Client: What is the target, and where does the binder sit?

Consultant: It is a DUF1902 domain-containing protein from Hyphomicrobiales. The site is an acidic helical face with hydrophobic patches, plus the neighbouring strand and loops. All structures and outcomes here are computer predictions, so real binding may differ.

Client: The target sequence is: MVIPGGHIAPMPFTVTVCHDEEEGVWFVHSSDLPGLNVEATTLDALIEVITDVVPDLVATNIPDRNGLGPMISVCVQHVVNTPRADAA

The starting nanobody, numbered sequentially along its chain, is: QVQLVESGGGLVRPGGSLRLSCAASGSDISLYSMGWYRQAPGKQRELVARISRSGFAAYADSVKGRFTISRDNAKNAVYLQMNSLKPEDTAVYYCNAREDPYGTVPYWGQGTQVTVSS

What does the mutation Y59V do?

Consultant: The binder's Y59, in CDR2, hydrogen-bonds through its backbone to target N37. With valine, predicted affinity increases, and this becomes the best design so far. The backbone bonds persist and binder A58 loses contact with target V38, so the contacts don't explain the gain.

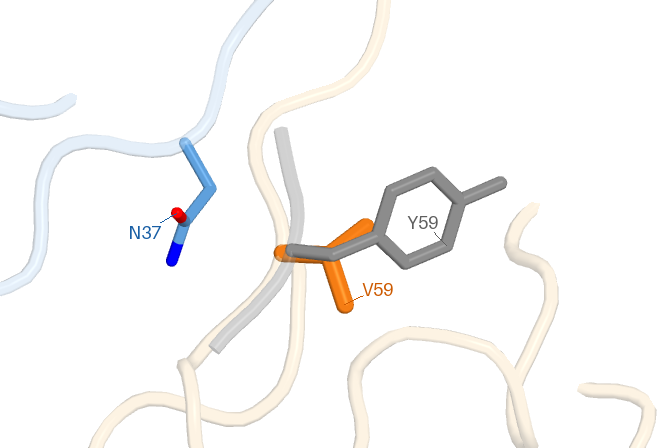
Y59V beside target N37, with the old side chain gray, the new one orange and target residues blue. Dashes in these pictures mark polar contacts in a single prediction; some don't hold up in repeat predictions, and the text doesn't count them.

Client: Building on that, what about A57T?

Consultant: A57, in CDR2, only grazes target N37, V38, E39 and V49. The variant ranks lower and is dropped. It has no reliable modelled pose, leaving the cause unclear.

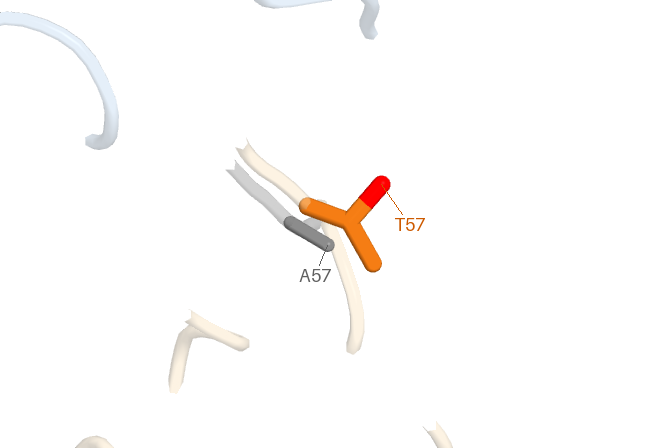
A57T, with no target residue near enough to be drawn.

Client: And S52T together with A57T?

Consultant: The binder's S52, also in CDR2, rests against target E48, while A57 is marginal. The pair is expected to enhance affinity, and both are kept. T52 stays against E48, and T57 brushes target E39 and A40. The pose shifts: framework Y37 trades target D56 for V53 and L57, and framework Q44 reaches target P34. Since A57T alone ranks lower, S52T probably makes the difference, at least alongside T57.

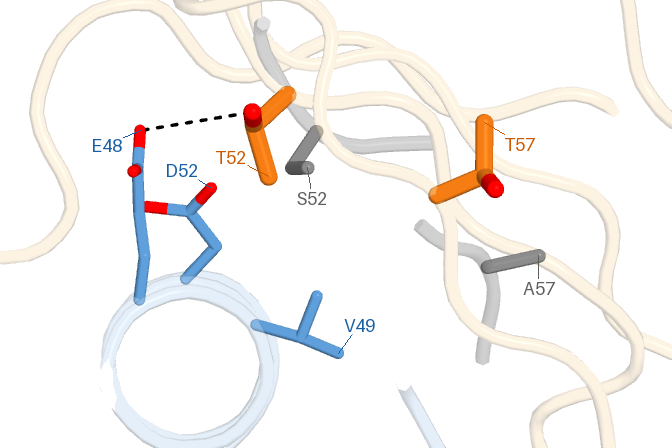
S52T and A57T with target E48, V49 and D52.

Client: What happens with R98K and P106S?

Consultant: Both are in CDR3. R98 forms a salt bridge with target D56, hydrogen-bonds to the backbone of D52 and touches P55, while P106 lies against D56. Predicted binding is much weaker, so neither is kept. No dependable pose emerges. Lysine retains the charge but may not reproduce arginine's hydrogen bonds, and losing proline may loosen the loop; either could be responsible.

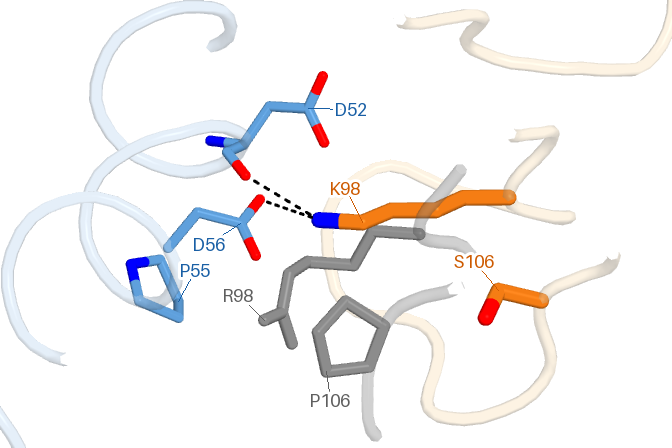
R98K and P106S with target D52, P55 and D56.

Client: How about N96S with Y102D?

Consultant: In CDR3, N96 hydrogen-bonds to target D56 and Y102 leans on T51. This pair is predicted to be strongly deleterious and is discarded. Neither new residue holds a contact, although binder R50 gains salt bridges to target D52 and D56. Serine may be too short, and aspartate may be repelled by the acidic helix, but their effects can't be separated.

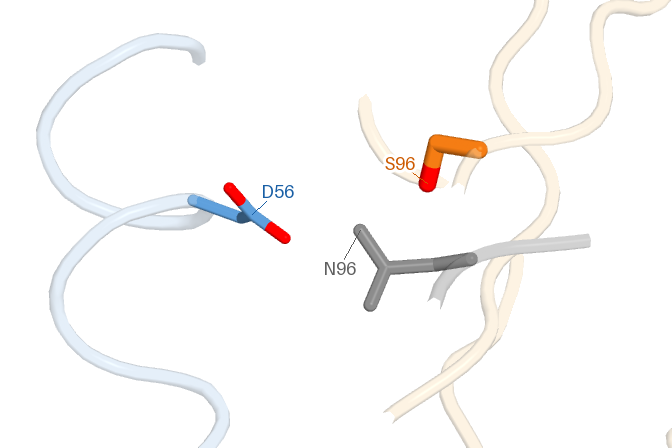
N96S with target D56.

Client: What if V59Y restores the tyrosine?

Consultant: In the current pose, V59 pairs backbone to backbone with target E39. Predicted affinity decreases, so valine stays. Tyrosine keeps that pairing, but binder K64 loses its salt bridge to target E23. The bulky ring may disturb its surroundings.

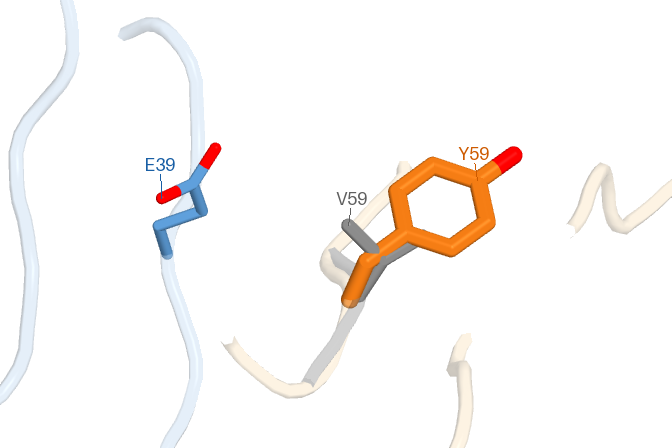
V59Y with target E39.

Client: What do S54I and R98T do together?

Consultant: S54, in CDR2, sits just within reach of target E48, and R98 engages D52, P55 and D56. The variant ranks far lower and is set aside. Its pose is uncertain. Threonine cannot form the salt bridge to D56, a plausible cause, though isoleucine beside an acid may contribute.

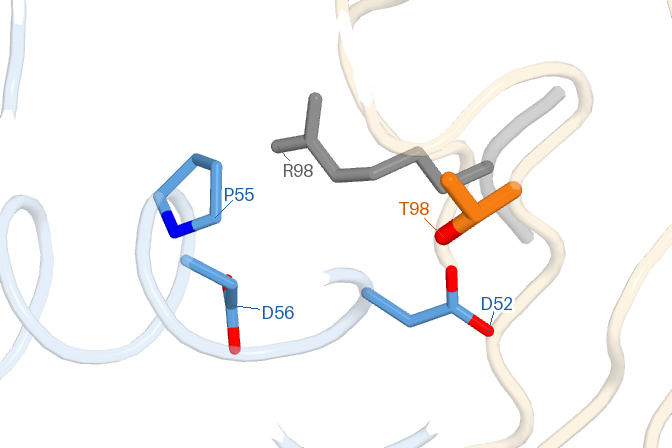
R98T with target D52, P55 and D56.

Client: And S54E by itself?

Consultant: This replaces the same serine at the fringe of target E48. It is expected to reduce affinity sharply and is not kept. The new glutamate lies close to E48, so repulsion is the likely reason. Binder Y37 also loses target V53 and L57, and new salt bridges to D52 evidently don't compensate.

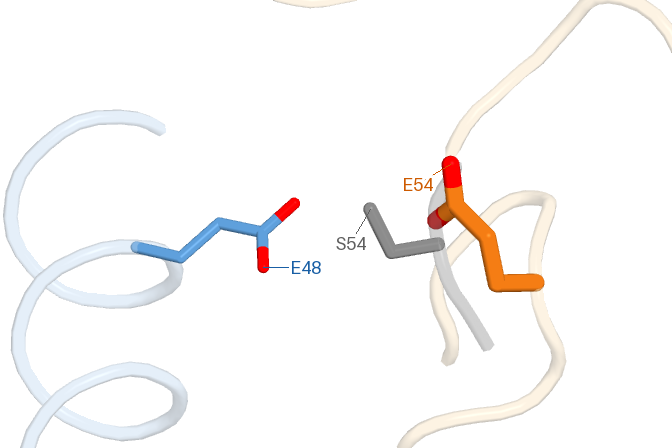
S54E with target E48.

Client: What about T52N and N96K?

Consultant: The binder's T52 rests on target E48, and N96 hydrogen-bonds to D56. Predicted affinity falls steeply, and both are rejected. With no trustworthy pose, neither can be singled out. Lysine near an acid looks attractive, but a complementary charge still has to fit.

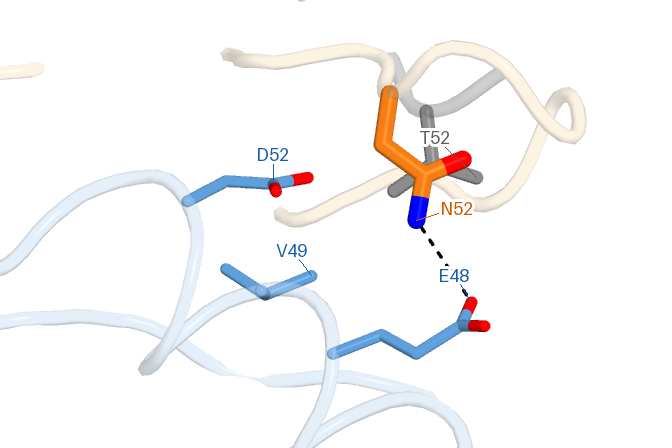
T52N with target E48, V49 and D52.

Client: How does F56R fare?

Consultant: F56, in CDR2, lies against target A45. Predicted binding is stronger with arginine, giving a new best design so far. R56 keeps the A45 contact and adds a salt bridge to target E48. Its long aliphatic stem probably stands in for the ring while its charged tip meets the acid.

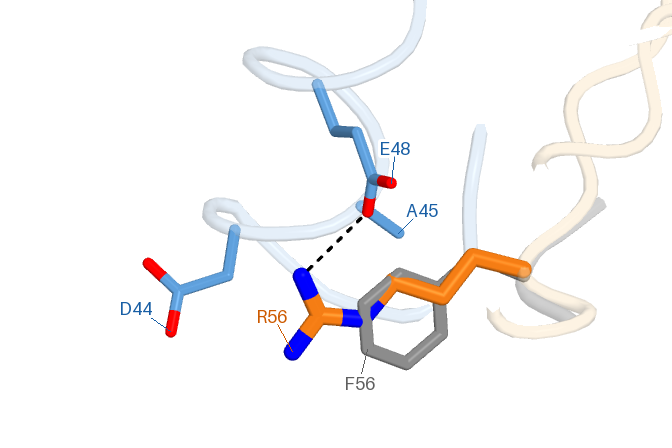
F56R with target D44, A45 and E48.

Client: From there, what about R56I with T57I?

Consultant: R56 holds target A45 and E48, while T57 skims E39 and A40. The pair ranks lower, so R56 and T57 remain. I56 touches A45 and E48 but cannot form a salt bridge, and I57 stays peripheral. Binder T52 and A58 also lose contacts with E48 and V38, respectively. The missing charge is a likely factor, though this step doesn't isolate it.

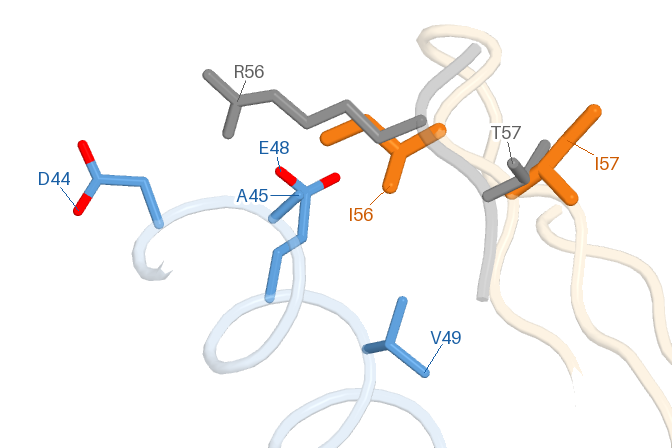
R56I and T57I with target D44, A45, E48 and V49.

Client: And R50Y with R98G?

Consultant: R50, in CDR2, covers target V49 and V53, while R98 touches P55 and pairs with D56. The combination is predicted to be highly deleterious and goes no further. No convincing pose is found. Removing both positive charges from opposite an acidic helix may cost much of the attraction.

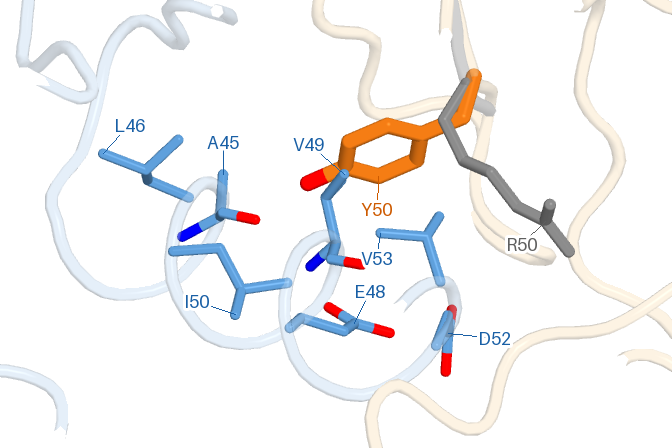
R50Y laid onto the earlier design's pose, with target A45, E48, V49, D52, V53 and their neighbours.

Client: What do S54N and P101N change?

Consultant: S54 is at the margin of target E48, and P101, in CDR3, sits against T51. The pair is predicted to be neutral, and the best design so far stands. Neither asparagine keeps a stable contact, which suggests the original contacts contribute little at this stage.

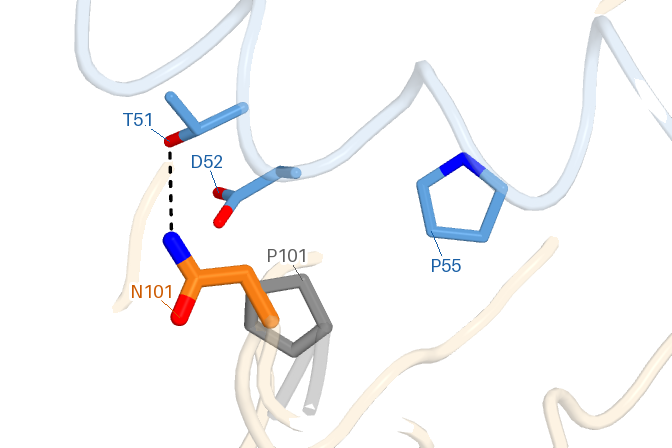
P101N with target T51, D52 and P55.

Client: What does R98G do alone?

Consultant: It removes the side chain that meets target P55 and D56. Predicted affinity decreases, so arginine is retained. Glycine makes no lasting contact, and binder N96 loses its hydrogen bond to D56. Binder Y37 and R50 pick up D56, apparently without making up the loss. The larger drop when R50Y is included suggests that R50 matters too.

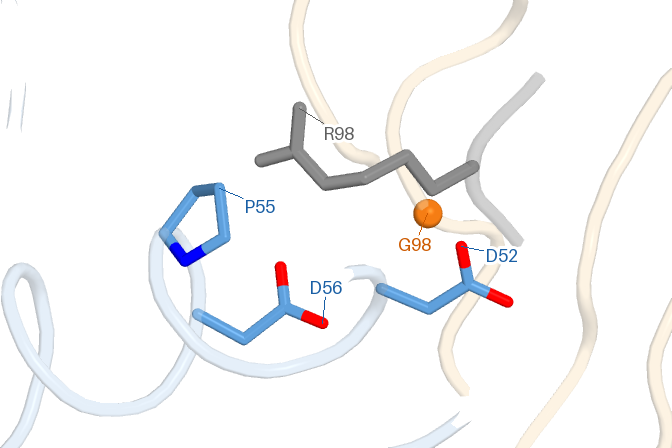
R98G with target D52, P55 and D56.

Client: How about A58Y?

Consultant: A58, in CDR2, nestles against target V38 and V49. Tyrosine is expected to reduce affinity greatly and is not adopted. It touches V38 and V53 and hydrogen-bonds to the backbone of target G35, but the pose shifts. Binder Y37 loses target L57, and Q44 loses P34 and N61. The ring probably needs more room than the earlier pose allows.

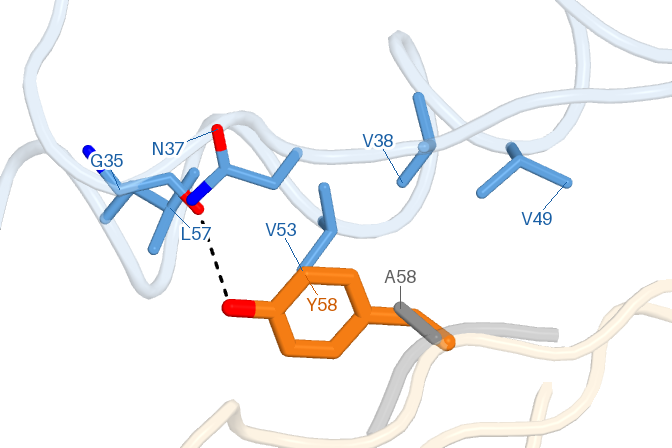
A58Y with the old binder laid onto the new pose, showing target G35, N37, V38, V49, V53 and L57.

Client: What does V59Y do now that R56 is present?

Consultant: V59 still pairs with the backbone of target E39. Predicted binding is far weaker this time, and valine stays. Tyrosine preserves the pairing, so the contacts offer no explanation, but every comparison at this position favors valine.

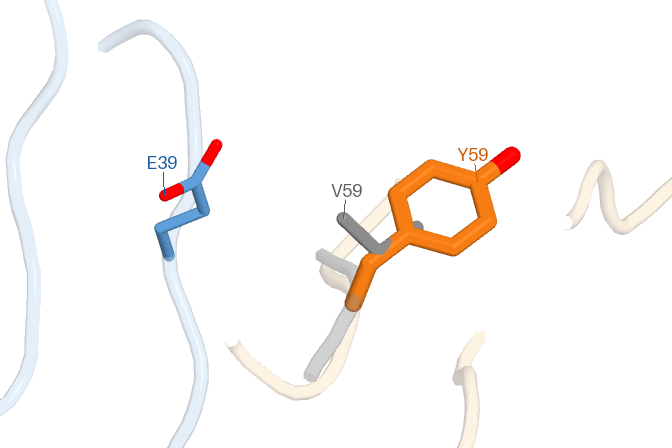
V59Y with target E39.

Client: And T52H?

Consultant: The binder's T52 lies against target E48. The histidine variant ranks much lower and is dropped. H52 only brushes E48, and binder A58 loses target V38. The ring may fit poorly where compact threonine sits close to the helix.

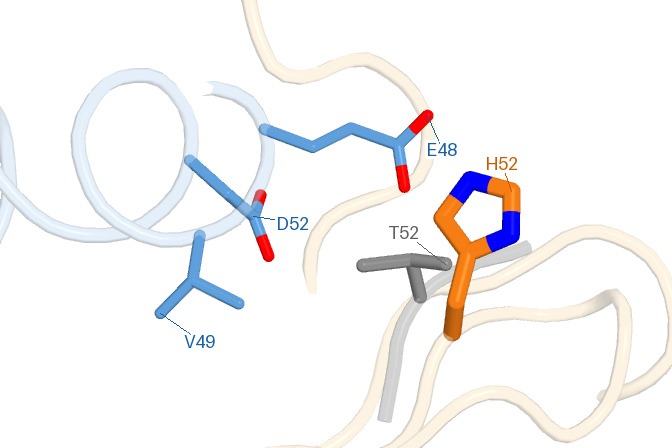
T52H with target E48, V49 and D52.

Client: What about T57N?

Consultant: T57 has only glancing contact with target E39 and A40. Predicted affinity is essentially unchanged, and threonine is kept. Asparagine also approaches A45 and V49, but just as loosely, which may be why it adds nothing.

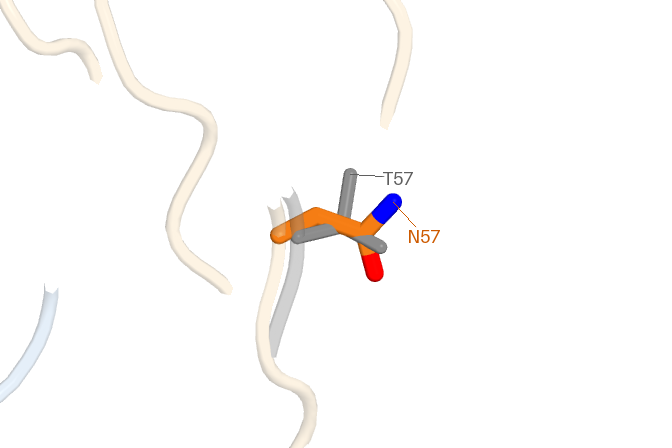
T57N, with no target residue close enough to show.

Client: What happens with S30R and T104G?

Consultant: Neither S30, in CDR1, nor T104, in CDR3, has a steady target contact. The pair is predicted to be beneficial, and both are carried forward. The new residues also stay off the target, but binder T52 gains contact with target V49, and P101 with D52. Arginine might add long-range attraction and glycine might let CDR3 settle, though neither is tested alone.

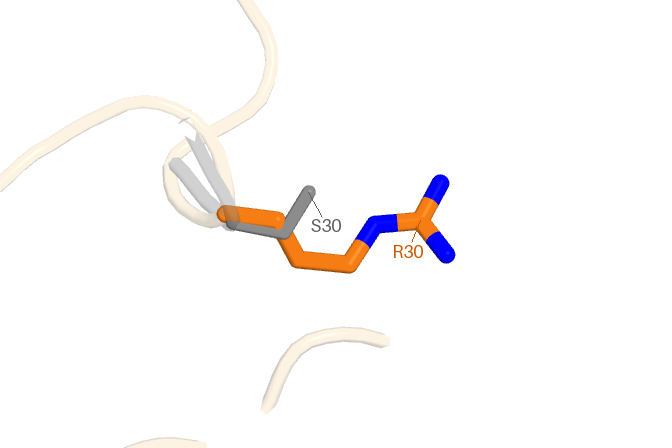
S30R, with no target residue within drawing range.

Client: Which design is best overall?

Consultant: The one just described, carrying S30R, S52T, F56R, A57T, Y59V and T104G. It ranks far higher than the start, and its interface is predicted with confidence.

Its sequence is: QVQLVESGGGLVRPGGSLRLSCAASGSDIRLYSMGWYRQAPGKQRELVARITRSGRTAVADSVKGRFTISRDNAKNAVYLQMNSLKPEDTAVYYCNAREDPYGGVPYWGQGTQVTVSS

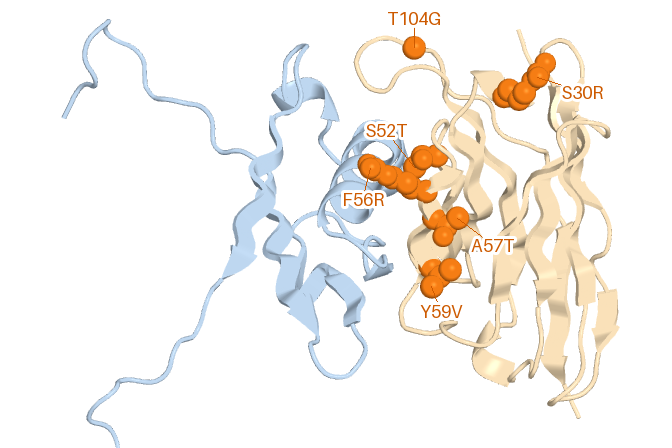
The final complex, with the target pale blue, the binder pale orange and side chains that differ from the start as orange spheres.

Client: So what does this target want from a binder?

Consultant: The predictions favor positive and polar side chains facing the acidic helix. Arginine at binder position 56 pairs with target E48, and arginine at 98 with D56, supported by N96. Binder T52 and S54 hydrogen-bond to E48, and S33 to target D52.

They also favor a close fit over target V38, V49 and V53, supplied by binder L47, R50, a small residue at 58 and a compact threonine at 52. At 59, the backbone pairs with target E39, and valine is preferred to tyrosine. Framework Y37 and Q44 extend the interface to target L57, P34 and N61, though these binder positions are not mutated. Positions 57 and 101 appear to tolerate asparagine.

The predictions argue against an acid at binder position 54, the rings tried at 52, 58 and 59, and losing either arginine salt bridge. A new contact seems to be of little use if it displaces the rest of the interface.